Minibinder variants against an MPN domain-containing protein

The target was an MPN domain-containing protein from Chloroflexota.

Target sequence: MTGPPEEQLILTAGQVAEMVTHAWAEHPNEACGILGGRDGRAEKVYPLPNTERSSVRYLAEPQAQLEAMLEIEERGWKIVAIYHSHPHSPAYPSFTDVEMACYPESLYLIISLAEREKPVLRAFRIHIENESEGETETEVEIGQIEEVKVRVEE

Starting binder sequence: MSAYEYLKKVLTGSPAAIEELKSLSDEEFNEIMEELIDEIEEILSGGGSRRRRKAEAEEKFDVVNIALQYVPYDRLSRKLIRRLRRILRELMQ

Here is the predicted structure of the unmutated complex.
């Protein structure tokens, strides 16, 4: 191989159904959660409460998020993806999503419900280069968005 | 028609309207976005309660977020990106 293997996020059809059901249950507000697993493969979906109750942004409830993260660690897993839904917009990160991406080692999975009866799932790596709090010369770095293939196994 | 009203109309319109937005040159796109950013900054620096100003500004910022899902924000100038970050930080306070 001439470079690193091409990254992908591997989900089961059951996990997709779980997240889509969650997204519809929260509609028209954004749903959010995390996926625990390893090697780009999701093993468990952790739906989380969204404290913002908003159709355009989310903030996972901190206690529930901590509990999920502790279980993931106990199982020897990692956070392989953080997901949220876009009830009315495409499956692509918003400016706010990019700026608030705190977990550079995780993928960001976005579930769009903008098209009726056709949920769209897309995953992204968001590169946050050198956080420059108070820095003036190189502060204007744009976050880079790289789409990652989503593979759904039966 | 203000930038806000234009973008809101396009983004809630037909797929053809959205494709027309995507086809704008970088210069045209930056001019429209700068006008919207000007509107948001004017609201945040204006009179009235802080809560009301933030709510009104947030409504316009939602249009920014949606537009940038169709037209990637790396087409914006670095100066506009910096202004958007300042606005976002203020809205999150």
């Amino acid at each position: 191989m001439t470079g690193p293997p091409e990254e992908q996020l591997i989900l089961t059809a059951g996990q997709v159904a779980e997240m889509v059901t969650h997204a519809w249950a929260e509609h028209p507000n954004e749903a959010c959660g995390i996926l625990g697993g390893r090697d780009g493969r999701a093993e468990k979906v952790y739906p989380l409460p969204n404290t913002e109750r908003s159709s355009v942004r989310y903030l996972a409830e901190p206690q529930a998020q901590l509990e999920a993260m502790l279980e993931i660690e106990e199982r020897g897993w990692k956070i392989v993806a953080i997901y949220h839904s876009h009830p009315h917009s495409p499956a692509y990160p918003s400016f706010t999503d990019v700026e608030m991406a705190c977990y550079p080692e995780s993928l960001y999975l976005i579930i769009s419900l903008a098209e009726r009866e056709k949920p769209v799932l897309r995953a992204f790596r968001i590169h946050i280069e050198n956080e420059s709090e108070g820095e003036t010369e190189t502060e204007v770095e744009i976050g880079q968005i790289e789409e990652v293939k989503v593979r759904v196994e039966e | 028609m203000s930038a806000y009203e234009y973008l809101k109309k396009v983004l809630t319109g037909s797929p053809a309207a959205i494709e027309e937005l995507k086809s704008l040159s970088d210069e045209e796109f930056n001019e429209i976005m700068e006008e919207l950013i000007d509107e948001i900054e004017e609201i945040l620096s204006g009179g009235g309660s802080r809560r009301r100003r933030k709510a009104e500004a947030e409504e316009k910022f939602d249009v920014v977020n949606i537009a940038l899902q169709y037209v990637p924000y790396d087409r914006l100038s670095r100066k506009l990106i910096r202004r958007l970050r300042r606005i976002l930080r203020e809205l999150m306070q």

All structures and changes in binding described here were computer predictions, with nothing measured experimentally.

The first variant put Glu58Thr, Asn65Asp, Asp74Asn and Arg78Lys into the binder. Predicted affinity was higher, and this became the running best. On the binder's fourth helix, Asp65 kept the asparagine's hydrogen bonds to target Phe95 and Thr96 and added a salt bridge to target Arg57. Binder Asp62 also paired with that arginine, while position 58 gave up its own bridge. Moving the negative charge along the helix may have suited Arg57, though no mutation was tested alone.

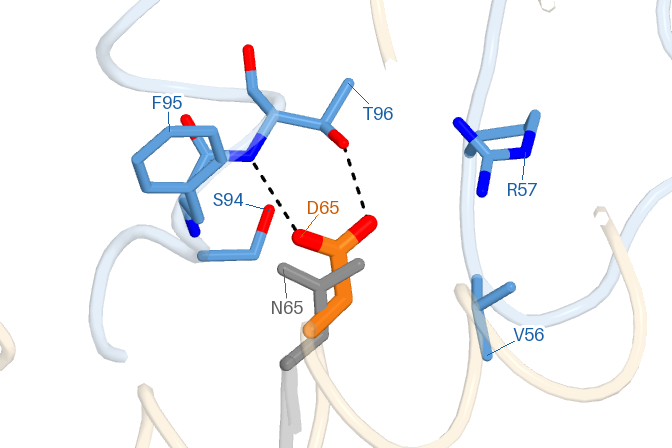
Asn65Asp near target Arg57, Phe95 and Thr96, with the old side chain gray, the new one orange and target residues blue. Each close-up shows one of several predicted models, with close polar atoms joined by dashes; a bond that most other predictions lack is treated as absent in the text.

Asp62Trp and Arg85Tyr came next, and computed binding went down sharply. Asp62 had formed a salt bridge with target Arg57, and Arg85, on the binder's fifth helix, another with target Glu99. Neutral aromatic rings could replace neither pairing, a plausible cause, but the variant could not be placed reliably enough to read its contacts.

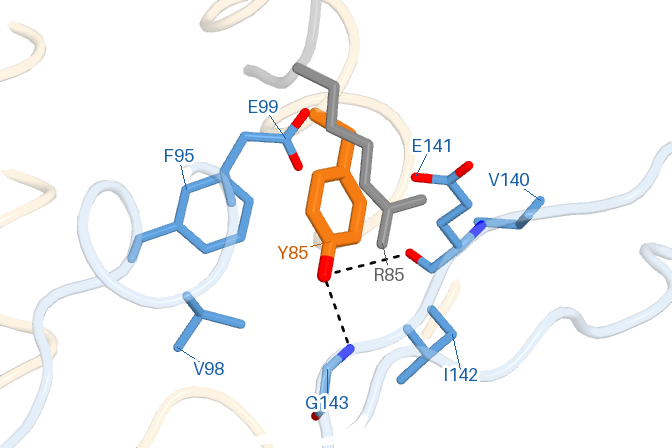
Arg85Tyr with target Phe95, Val98 and Glu99.

The pair Tyr73Gln and Leu88Gln was expected to hurt badly. Tyr73, in the loop between those helices, had rested against target Phe95 and Ile142, while Leu88 had covered target Phe95, Thr96 and Glu99. Polar glutamines probably offered this partly hydrophobic surface too little, although the model gave no dependable arrangement to check.

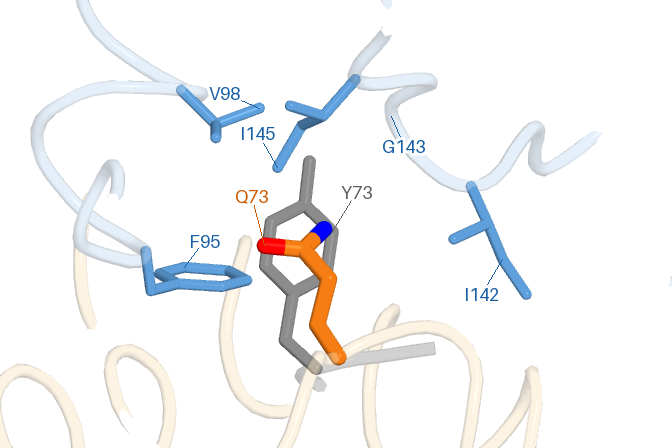
Tyr73Gln with target Phe95, Ile142 and Gly143.

For Phe61Asn, Asp62Ser and Leu68Trp, the predicted effect was strongly negative, and the binder's placement was again uncertain. Binder Phe61 and Leu68 had both touched target Phe95. Asparagine removed a nonpolar ring, serine removed the charge facing target Arg57, and tryptophan may have been too bulky. Any of these could have been responsible.

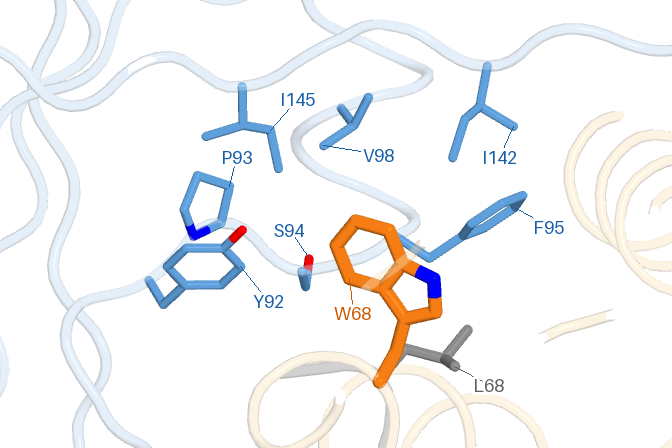
Leu68Trp with target Ser94, Phe95 and Val98.

With Lys79Tyr, Leu88Tyr and Met92His, predicted affinity was lower. Tyr88 still met target Thr96 and Glu99 but lost the leucine's contact with Phe95. His92 lost the methionine's faint contact with target Glu52 and Met100, and position 79 stayed off the interface. Leucine may have fitted this site better than a rigid ring, since contacts gained elsewhere did not compensate.

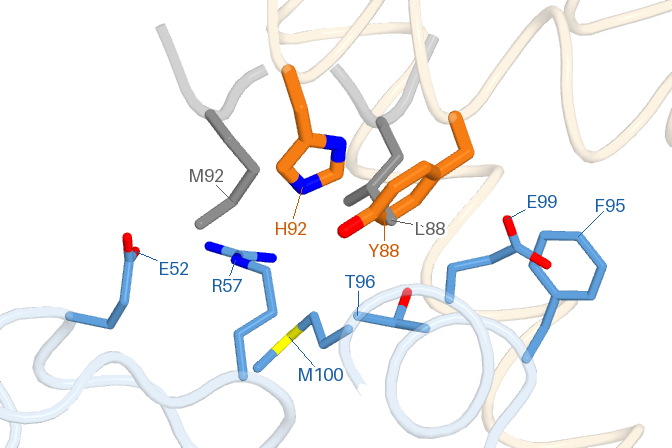
Leu88Tyr and Met92His with target Phe95, Thr96, Glu99 and Met100.

Combining Asp65Ser, Asn74Pro and Arg85Asn sent computed binding far down and left no trustworthy model of the complex. The shorter, neutral side chains at 65 and 85 could not keep the salt bridges to target Arg57 and Glu99. Position 74 had made no lasting contact with the target, but proline might have restricted the binder's loop.

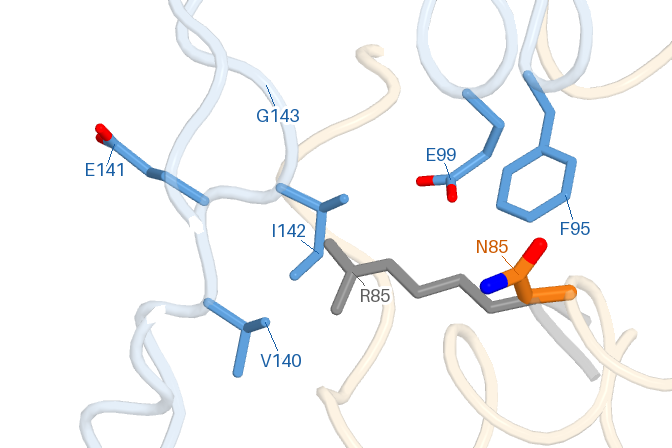
Arg85Asn with target Phe95, Glu99 and Glu141.

The next variant carried Ile66Leu, Gln69Arg and Tyr73Arg. These were expected to help, and it became the running best. Binder Gln69 had hydrogen-bonded to target His86 and Ser89; arginine kept the Ser89 bond and reached farther, to a salt bridge with target Glu30 and a hydrogen bond with the Val56 backbone. Arg73 gave up the tyrosine's contacts with target Ile142 and Gly143, but lay along Phe95 and Val98 and paired with Glu99. Leu66 only grazed target Ser89. Arginine's long stem and charged tip seemed to suit both sites.

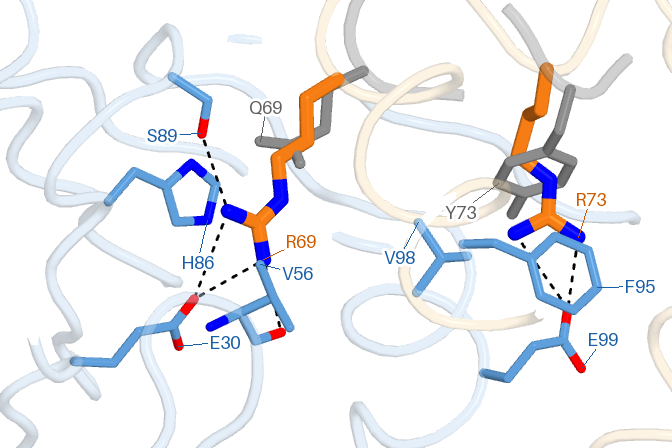
Gln69Arg and Tyr73Arg with target Glu30, Ser89, Phe95 and Glu99.

Arg69Leu with Leu84Phe had a negative predicted effect. Leu69 sat against target His86, Tyr92 and Ser94 but could not keep the arginine's salt bridge or hydrogen bonds, suggesting that this site preferred a polar tip. Phe84 touched target Phe95 as leucine had, while binder Ile81 lost contact with that ring.

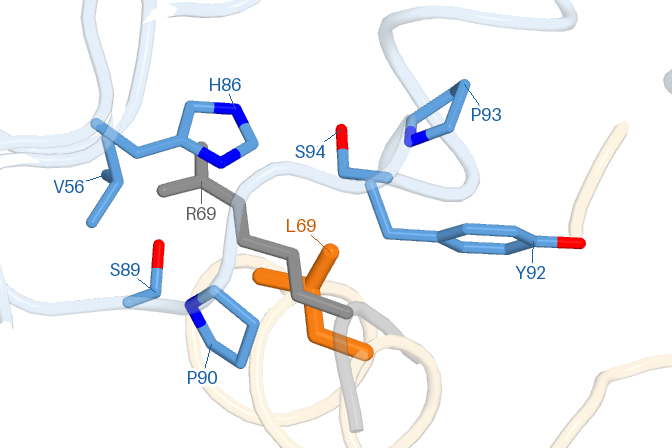
Arg69Leu with target His86, Ser89, Tyr92 and Ser94.

After Leu66Met and Arg73Thr, computed binding went down. Met66 made fuller contact with target Ser89, but Thr73 retained only target Phe95, losing Val98 and the salt bridge to Glu99. Threonine was probably too short to span that surface.

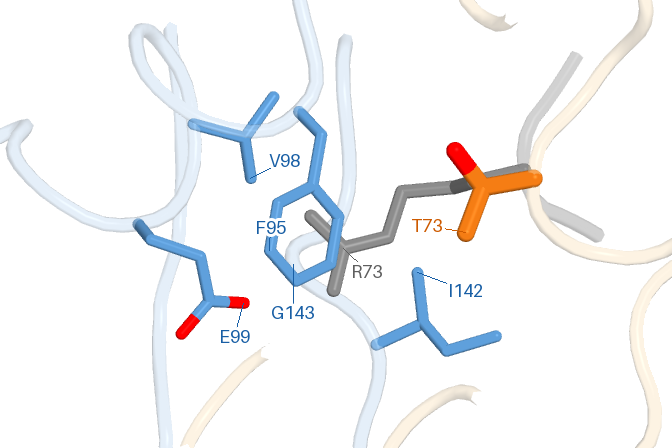
Arg73Thr with target Phe95, Val98 and Glu99.

Thr58Arg and Leu68Thr gave much higher predicted affinity, and both were carried into the running best. Leu68 had simply leaned on target Phe95; the smaller threonine also touched Ser94 and hydrogen-bonded to the Phe95 backbone. Binder Arg73 gained a bond to that backbone too, and binder Pro72 met target Tyr92, so the helix end may have settled closer. Arg58 lay against target Arg57 despite their shared positive charge, which offered no obvious explanation for the gain. The mutations were not tested separately.

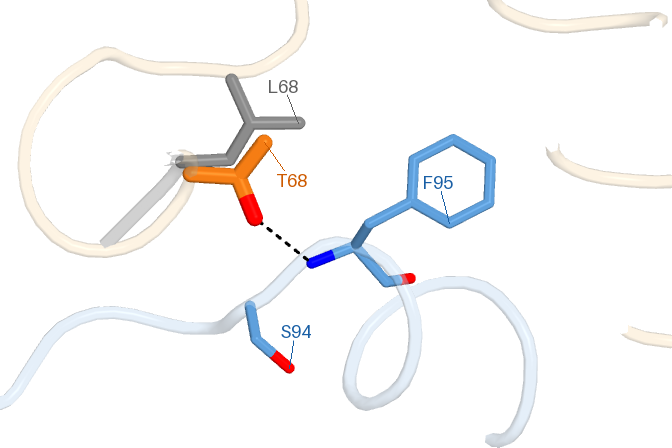
Leu68Thr with target Ser94 and Phe95.

A variant with Pro72Ile, Arg82Glu, Leu84Ile and Leu88Pro was expected to hurt greatly. Ile72 lost the contact with target Tyr92, and Glu82 lost the salt bridge to target Glu137. Ile84 and Pro88 kept their partners, but proline lacks the backbone NH that a helix needs and may have distorted the fifth helix. The bonds from binder Thr68 and Arg73 to the target Phe95 backbone also disappeared.

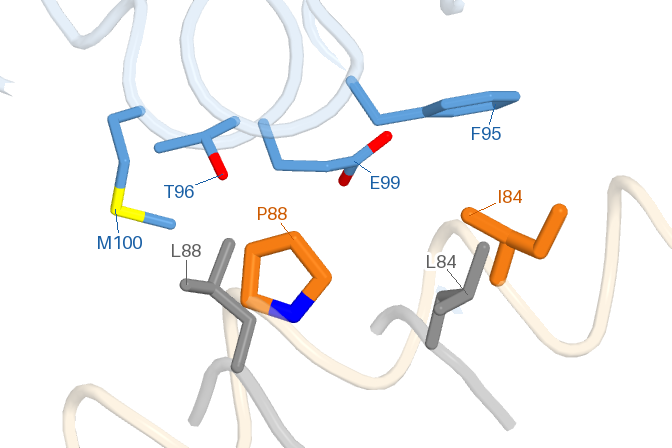
Leu88Pro and Leu84Ile with target Phe95, Thr96 and Glu99.

Predicted affinity was far lower with Leu84Lys, Arg85Lys and Leu88Met, and the binder adopted a different position. Lys84 no longer touched target Phe95. Lys85, though still positive, lost the arginine's salt bridges to target Glu99 and Glu129, and Met88 moved to target Cys102 and Ile128. Putting a charge where leucine had met an aromatic ring may have driven the shift.

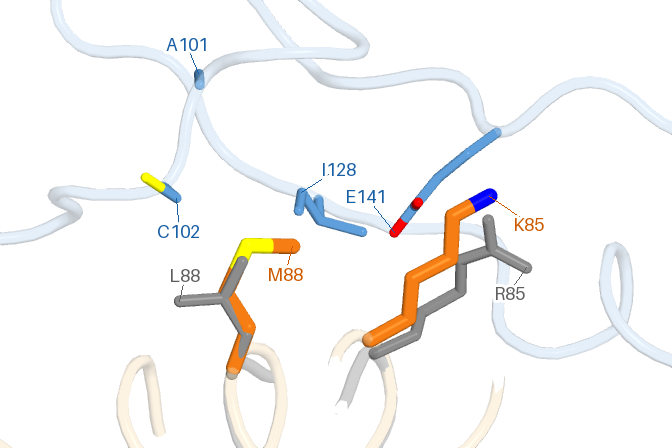
Arg85Lys and Leu88Met with target Cys102, Ile128 and Glu141, the old binder overlaid on the new pose.

The predicted effect of Asp65Arg, Leu66Val and Arg73Gln was heavily negative. Arg65 brought another positive charge beside target Arg57 and lost the aspartate's bond to the Thr96 backbone. Gln73 still touched target Phe95 and Val98, but lost the Phe95 backbone bond and the Glu99 salt bridge. Val66 met target Val56. The losses at 65 and 73 seemed the likelier causes.

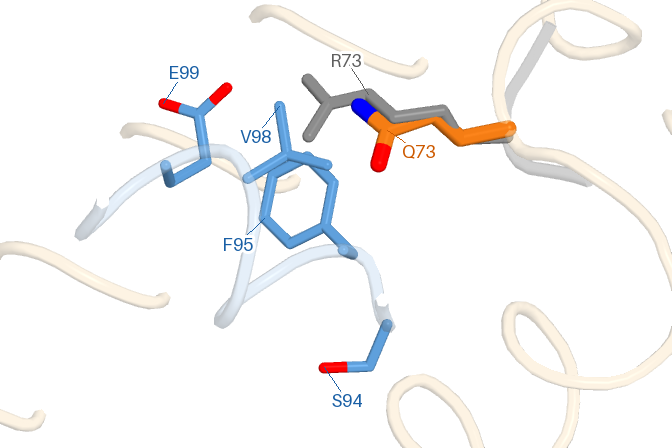
Arg73Gln with target Phe95, Val98 and Glu99.

Ile37Val, Arg58Ile, Arg69Gln and Arg73Tyr together left computed binding about unchanged, so the running best stood. Val37 was away from the interface, and Ile58 only brushed target Arg57. Gln69 lost the bridge to target Glu30 but hydrogen-bonded to His86 and Ser89. Tyr73 covered target Phe95, Val98 and Ile142 and hydrogen-bonded to Glu99 and the Gly143 backbone. These contacts, with a new salt bridge from binder Lys78 to target Glu131, may have offset the lost charge pairs.

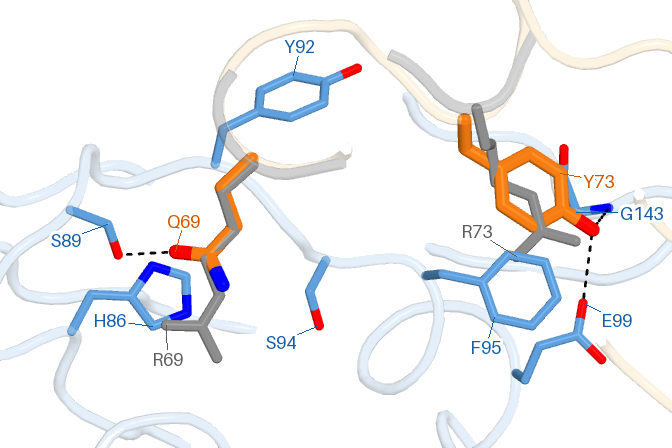
Arg69Gln and Arg73Tyr with target His86, Ser89, Phe95 and Glu99.

The set Arg58Asn, Val64Thr, Asp65Glu and Leu66Val was expected to hurt. Asn58 hydrogen-bonded to target Arg57, while Thr64 and Val66 had little or no contact with the target. Glu65 bonded to target Ser94 and Thr96 but missed the Thr96 backbone, and binder Arg73 lost its bond to the Phe95 backbone. Glutamate's extra carbon may have disturbed the close fit.

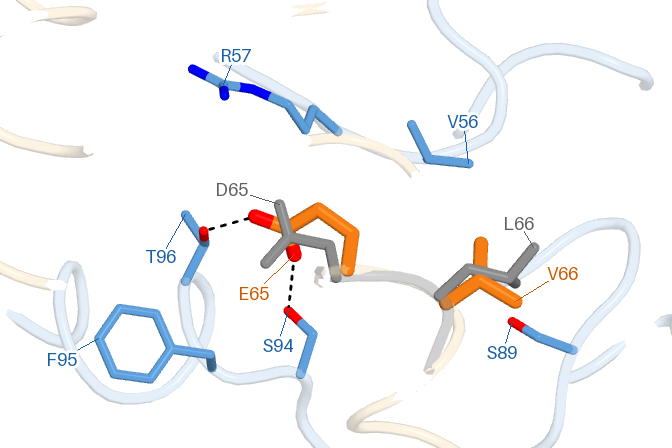
Asp65Glu and Leu66Val with target Val56, Arg57, Ser94 and Thr96.

The best design overall was the variant that added Thr58Arg and Leu68Thr. It differed from the start by Glu58Arg, Asn65Asp, Ile66Leu, Leu68Thr, Gln69Arg, Tyr73Arg, Asp74Asn and Arg78Lys, and had much higher predicted affinity and a confidently modelled interface.

Final binder sequence: MSAYEYLKKVLTGSPAAIEELKSLSDEEFNEIMEELIDEIEEILSGGGSRRRRKAEAREKFDVVDLATRYVPRNRLSKKLIRRLRRILRELMQ

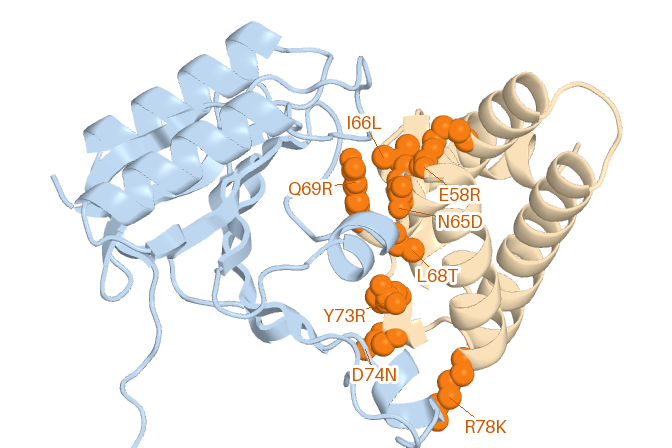
The final complex, with the target pale blue, the binder pale orange and side chains that differ from the start as orange spheres.

The predictions favored a binder that surrounded target Phe95 with nonpolar side chains, here Phe61, Ile81 and Leu84, with Leu88 against neighboring Thr96 and Glu99. They also favored short polar residues, Asp65 and Thr68, that bonded to the target backbone at Thr96 and Phe95. Around this center, binder Asp62 paired with target Arg57, Arg85 with Glu99 and Glu129, and Arg82 with Glu137. Position 69 suited a hydrogen-bonding side chain, arginine or glutamine, and position 73 a large one with a polar tip, arginine or tyrosine.

Because mutations always came in groups, these preferences remained inferences. The predictions argued against leucine at 69, glutamine or threonine at 73, serine or longer side chains at 65, tryptophan at 68, lysine at 84 and proline within the fifth helix. Every variant that replaced binder Asp62, Arg85 or Leu88 had lower computed binding.